The binder, an antibody Fv, covered a surface of a DinB family protein from Terriglobia where helices gave way to loops. One side offered a phenylalanine, a valine and exposed backbone, while the other was more polar, with lysines, a histidine and a glutamate. All structures and outcomes described here were computed rather than measured, so experiments might show different effects on binding.

Target sequence: MRVTGVLVCALMACAARAQNPLVTTATQRYFNGVRRNLEASADAMPASKYGFRLTEGQMTFAEWLNHATQRNYSDCAVMKGESVPEAEKEAAKLKHKGEVSKALKESFAYCAEALQGMDDQKAISSPAMSNALLHVLVHNNEIYGNVVGYLRVCGFIPPSTARRGNQGKKD

Starting design: VH: EVKLVESGGGLVKPGGSLKLSCAASGFDFRRYEMSWVRQTADKRLEWVASILRGGYAYYSGSVKGRFTISRDIARNILYLQMSSLRSEDTAMYYCARTDPETDGFDHWGQGTLVTVSS VL: DVVVTQTPLSLPVSLGDQASISCRSSEVYPSSEDADVIEWYLQKPGQSPKLLIYKRSNRAPGVPDRFSGSGSGTDFTLKISRVEAEDLGVYYCFDNLYGSPKFGGGTKLEIK

In silico complex, binder last:
């Protein structure tokens, strides 16, 4: 009879009960934030301005969103253990509001599924998994940072600014 | 009540310059994209230039480098500085406001006539 | 640059007739939301142009429901179900694509 077997089971049960999903909880919160900001940005920009380019050397508004779509698929395919969907390649060709915003929203839904299957142990299980998890957050926020400038020059209040409820702020 | 009133049109020789004004009332320029649209004698309409709410200006290829759109936000006046004028620039010039909800030219002025003739 | 072609150039009608005006854009808009750049304007004699249809199919405020816009891809249509005297004038379609927005050549709606 091994006392170790019973004790190990009891310790594993305590460890499981004591573990909080700290990484995945934080990741889900930031993901929901960048998703909300980018999807609202896609809605706020009128169809006539999806080809707007802040400077000659920068991407258009549509191209920034397509870039987010492509990296959502590539990062979240890693998290799901899948090959990258064909929608990733197709996104680069999209030009107009309807097709660009639909593809963006579908890519975020794909990532939402990937994150639902995530826990803290899986998140740190390999460099590829950890890199995909962090990159989806960093890259989407980089895209939103650029898109904020586009919205402001076209005269729109960025979604994150609108939600803070700033009274008396200039448009 | 939204009003747009263009002025500054007239007769000018080729190569000359002219500055058009559009006095606006009933709204604040900070909230609206503003444009110039011209109409030739054959009734064709041509977009000329726009200034976005954030102040970014863009131009049709036919006027780029010769015309400058600008505005005085405090006075609610839109301008079109025209230089190196050609006979092809002869038209009725309209000031137009873009409504952000419809994205269309929801108000137009009465126009000011520019005639470029030797 | 976008090329916008309007047909017919002149459309003679009797009052009460249905009228149909075509607009073709060189830019392809696969879905209805993609085509939210397509607009229609009416210029009555002696007046400035007025917005009639925005975002392909939406009537501007005050526009009667006998006016309707439709289309997708490259082909767009303005229909007037029962022409009235106040509808006479020149109709313009407009492709409001950033960088190079273009008007069609116009269609004069006139009495036979």

Residues were numbered sequentially along each chain. Binder residues carry the prefix VH or VL, and all others belong to the target. At the start, CDR-H2 lay against Phe52 and Val153 to Gly155, VH Glu33 formed a salt bridge with Lys49, CDR-H3 and CDR-L3 met around Ser48, and CDR-L1 covered Lys95 to Glu99. Each trial was made on, and compared with, the best design so far, called the template.

In the first trial, VH Leu52Phe in CDR-H2 left the prediction essentially unchanged. The leucine had rested on Phe52, and the ring also reached Lys49, Val153 and Cys154. However, VH Gly54 lost its backbone hydrogen bond to Val153 and VL Tyr98 lost contact with Lys49, which may have offset the wider packing.

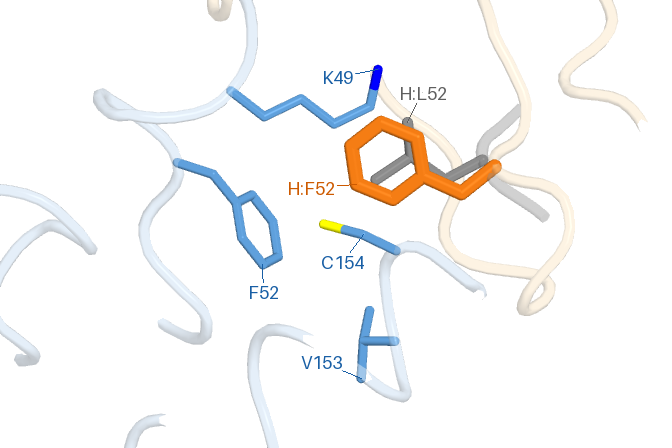
VH Leu52Phe beside Lys49, Phe52, Val153 and Cys154, with the old side chain in gray, the new one in orange and target residues in blue. In every panel, a dashed line is a polar contact in that particular model; only those that persist from model to model count as bonds in the text.

VH Leu52Val scored about level with the template. The shorter side chain exchanged Phe52 for Val153 and Cys154, suggesting that this hydrophobic patch could be covered in more than one way. Leucine was retained.

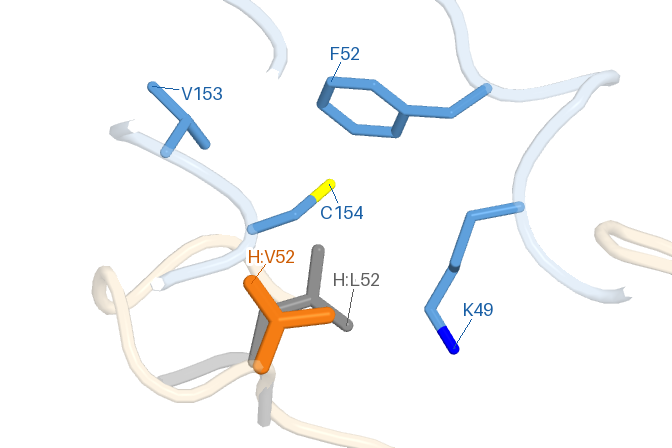
VH Leu52Val with target Lys49, Phe52, Val153 and Cys154.

VH Tyr56His, also in CDR-H2, came out ahead in the prediction. The tyrosine had packed against Phe52, whereas the histidine touched both Phe52 and Val153. The smaller ring may have fitted more closely between them, and the mutation entered the template.

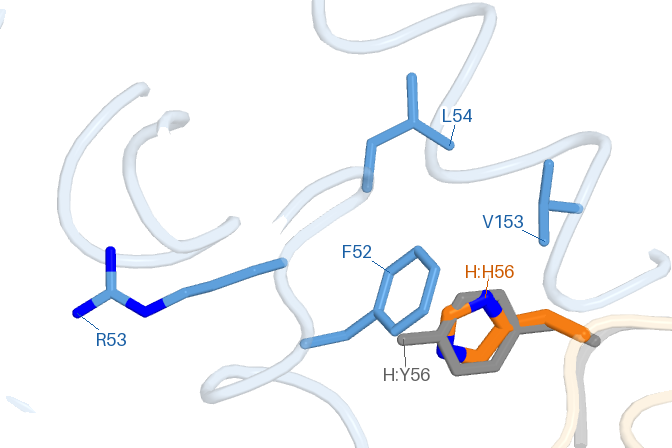
VH Tyr56His with target Phe52, Arg53, Leu54 and Val153.

In CDR-L3, VL Asn96Asp was predicted to bind worse and was dropped. Both residues lay against Ser48, so the contacts did not explain the difference. A negative charge may have been unwelcome beside a serine already engaged by the acidic VH Asp103.

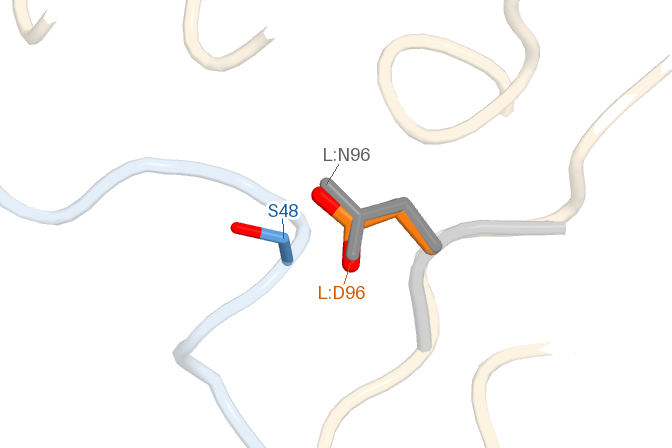
VL Asn96Asp with target Ser48.

The pair VH Leu52Tyr and VL Glu27Gln was predicted to be severely damaging. The tyrosine added Val153 and Cys154 to the leucine's contacts in this template, Lys49 and Phe52. In CDR-L1, the glutamine kept the glutamate's packing and hydrogen bond with His96 but lacked its salt bridge to Lys95. Elsewhere, VH Asp103 gained a salt bridge to Lys49, while VL Asp34 lost its packing on Gly98 and VL Tyr98 its packing on Lys49. The missing charge pair at Lys95 was a plausible cause, although neither mutation was tested alone.

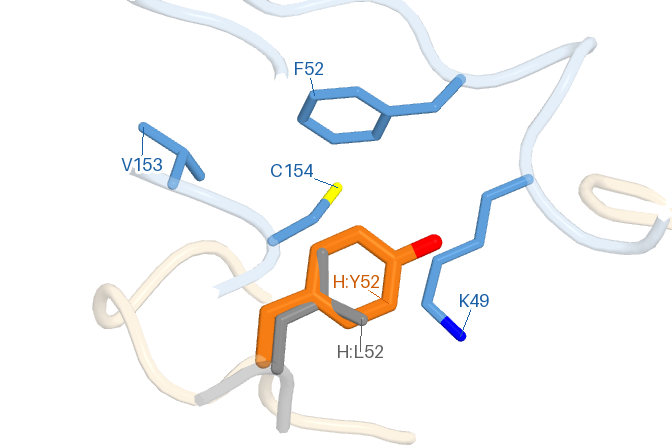
VH Leu52Tyr with target Lys49, Phe52, Val153 and Cys154.

VH Gly54Ser combined with VL Glu27Phe came out far behind in the prediction. The serine packed on Val153 and hydrogen-bonded to its backbone, replacing the glycine's backbone-to-backbone bond. The phenylalanine still lay against His96 but had neither the hydrogen bond to it nor the salt bridge to Lys95. VH Asp103 again paired with Lys49, and VL Asn96 drew away from Ser48. Both rejected pairs had removed VL Glu27, which suggested that its charge mattered without proving it.

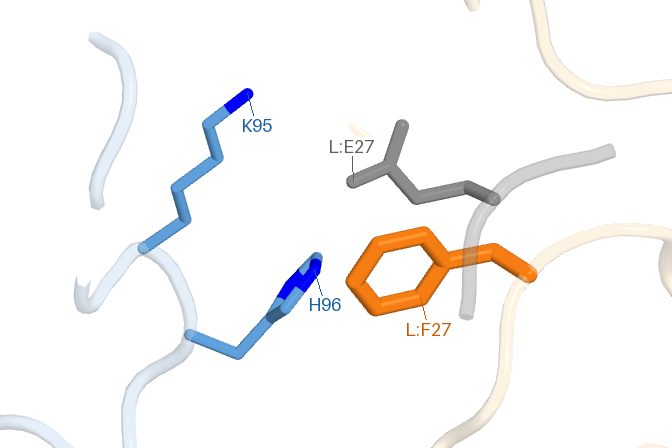
VL Glu27Phe with target Lys95 and His96.

VL Tyr98Phe, in CDR-L3, was inferior by the score and was not kept. The phenylalanine preserved the backbone hydrogen bond to Ser48 and the packing on Lys49, Gly51 and Phe52, and VH Asp103 gained a salt bridge to Lys49. The predictions thus favored the tyrosine hydroxyl for a reason the contacts did not reveal.

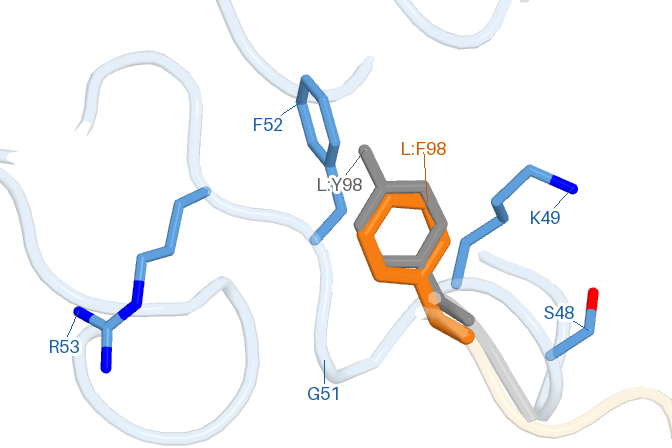
VL Tyr98Phe with target Ser48, Lys49, Gly51, Phe52 and Arg53.

Together, VL Tyr29Leu and VL Pro30His in CDR-L1 were expected to hurt binding. The leucine took over the tyrosine's contact with His96, and the histidine, like the proline, only grazed Glu99. VL Leu97 moved against His96, but VL Glu27 lost its packing there, and VL Glu33 and VL Asp34 lost theirs on Gly98. Removing the aromatic ring, the rigid proline or both may have unsettled the loop, and the template stood.

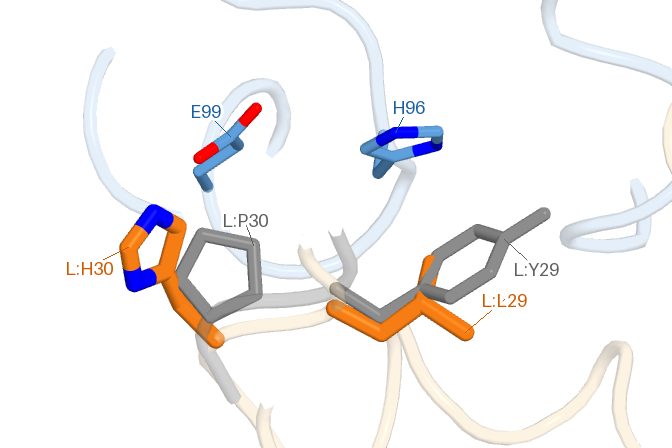
VL Tyr29Leu and VL Pro30His with target His96 and Glu99.

VL Leu97Val was predicted to be tolerated, without any gain, and was set aside. The CDR-L3 leucine had only brushed Ser48 and His96, and the valine brushed Ser48 alone, as might be expected of a peripheral position.

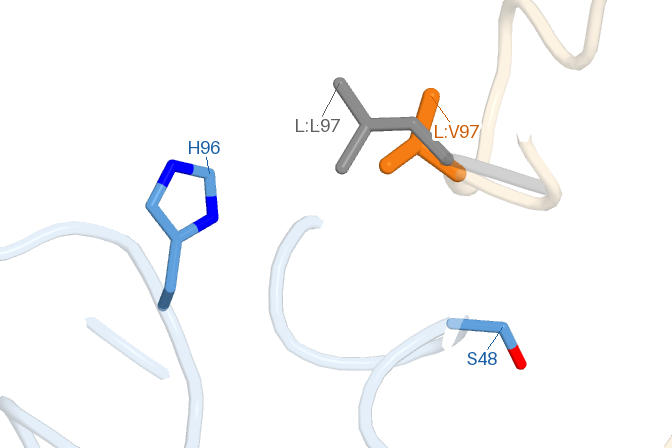
VL Leu97Val with target Ser48 and His96.

VL Asp34Ser, in CDR-L1, was predicted to bind better. The aspartate had packed on His96 and Gly98 and hydrogen-bonded to the backbone of Gly98 and Glu99, but this placed its charge close to the Glu99 carboxylate. The serine kept the His96 contact and the Gly98 backbone bond, and formed a hydrogen bond with Glu99. VL Pro30 now also packed on Glu99, and VL Ser31 bonded to it through both backbone and side chain. Relief of the repulsion probably let the loop settle around the glutamate, and this design became the template.

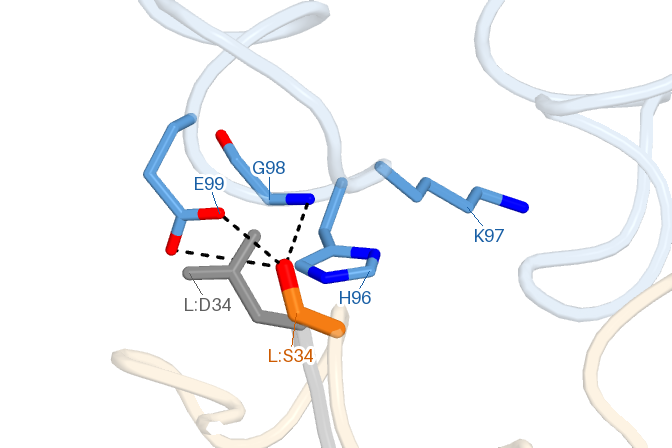
VL Asp34Ser with target His96, Lys97, Gly98 and Glu99.

VH Leu52Ile made no appreciable difference to the score. The isoleucine kept the contact with Phe52 and added Val153 and Cys154. As with phenylalanine and valine, reaching these residues brought no predicted benefit, so leucine stayed.

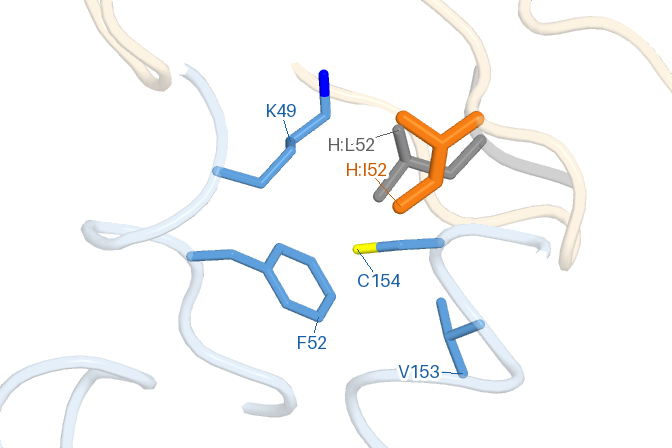
VH Leu52Ile with target Lys49, Phe52, Val153 and Cys154.

VH Asp28Thr in CDR-H1, paired with VH Pro100Lys in CDR-H3, was neutral in the prediction and was not adopted. Neither original residue had held a stable contact with the target. The threonine made none either, and the lysine lay against Phe156 to no evident advantage.

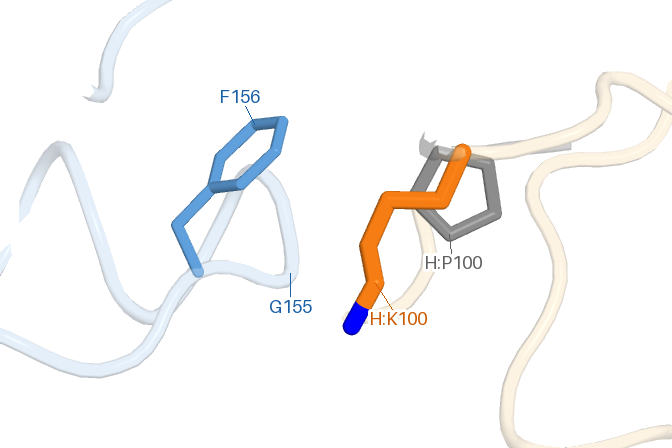
VH Pro100Lys with target Gly155 and Phe156.

On its own, VH Pro100Lys was likewise level with the template, which was left unchanged. Here the lysine reached only the fringe of Gly155, suggesting that the flexible side chain had no firm anchor.

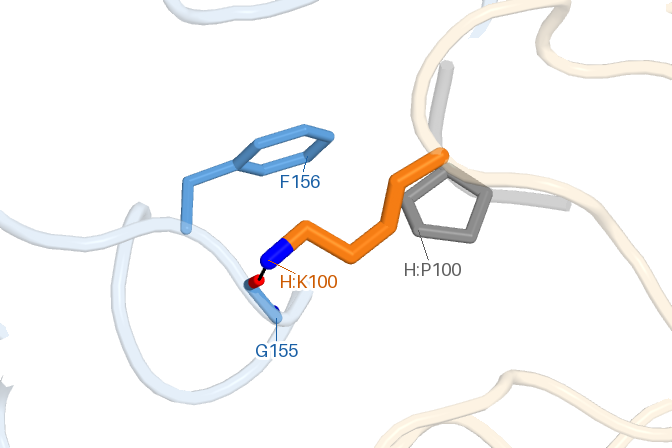
VH Pro100Lys, made alone, with target Gly155 and Phe156.

VL Asn96Glu came out behind in the prediction and was discarded. The glutamate packed on Ser48, which the asparagine only skimmed in this template. Since aspartate had also fared worse, negative charge was a likelier explanation than side-chain length.

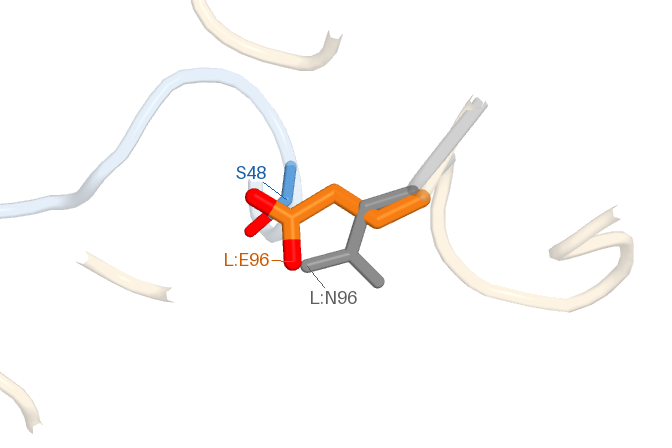
VL Asn96Glu with target Ser48.

VH Gly55Arg in CDR-H2, together with VH Pro100Lys, was superior by the score, and both were carried forward. The arginine, like the glycine, made no lasting target contact, but the lysine now hydrogen-bonded to the Gly155 backbone, which the proline had not reached. CDR-H2 also rearranged. VH Arg53 and VH His56 gained packing on Val153, and the histidine moved from Phe52 to Leu54, while the hydrogen bonds from VH Arg53 to Gly155 and from VH Gly54 to Val153 were lost. Because the lysine alone had been neutral, the arginine probably contributed, perhaps by reshaping the loop, but whether it needed the lysine was not tested.

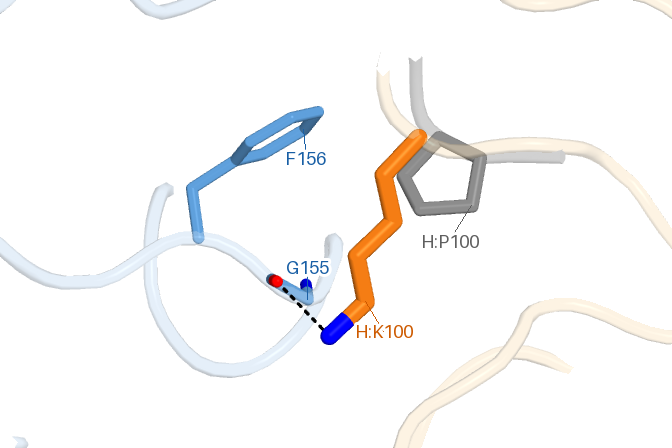
VH Pro100Lys, from the pair with VH Gly55Arg, with target Gly155 and Phe156.

This design was the best overall, carrying VH Tyr56His, VH Gly55Arg, VH Pro100Lys and VL Asp34Ser. It was predicted to bind far better than the starting design, and its interface was modelled with confidence.

Final design: VH: EVKLVESGGGLVKPGGSLKLSCAASGFDFRRYEMSWVRQTADKRLEWVASILRGRHAYYSGSVKGRFTISRDIARNILYLQMSSLRSEDTAMYYCARTDKETDGFDHWGQGTLVTVSS VL: DVVVTQTPLSLPVSLGDQASISCRSSEVYPSSESADVIEWYLQKPGQSPKLLIYKRSNRAPGVPDRFSGSGSGTDFTLKISRVEAEDLGVYYCFDNLYGSPKFGGGTKLEIK

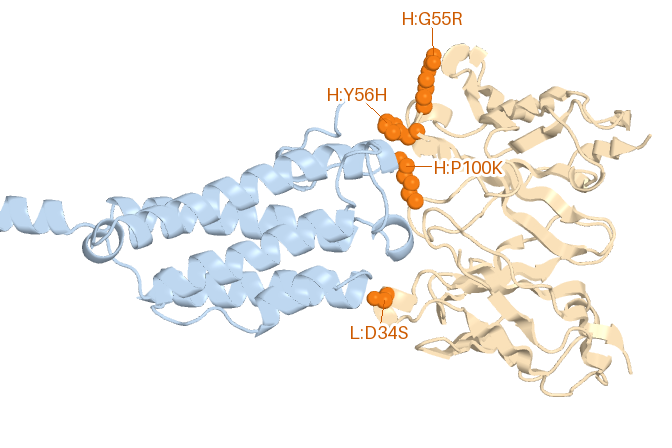
The whole final complex, with the target in pale blue, the binder in pale orange and side chains that differ from the start as orange spheres.

On the polar side of this target, the predictions favored matching the local charge. A small, neutral hydrogen-bonding residue at VL 34 suited Glu99, while Lys95 and His96 appeared to call for glutamate at VL 27, although that evidence came from paired mutations. Around Ser48 and Phe52, they preferred asparagine at VL 96 and tyrosine at VL 98. The salt bridge from VH Glu33 to Lys49 and the hydrogen bond from VH Asp103 to Ser48 were present in both the starting and final designs, but these positions were never varied.

At the hydrophobic patch, the predictions accepted leucine, valine, isoleucine or phenylalanine at VH 52, preferred histidine to tyrosine at VH 56, and favored arginine at VH 55 in company with a lysine at VH 100 that reached the Gly155 backbone. They argued against acidic residues at VL 34 and VL 96, removal of the VL Tyr98 hydroxyl, joint replacement of VL Tyr29 and VL Pro30 and, more tentatively, loss of the charge facing Lys95.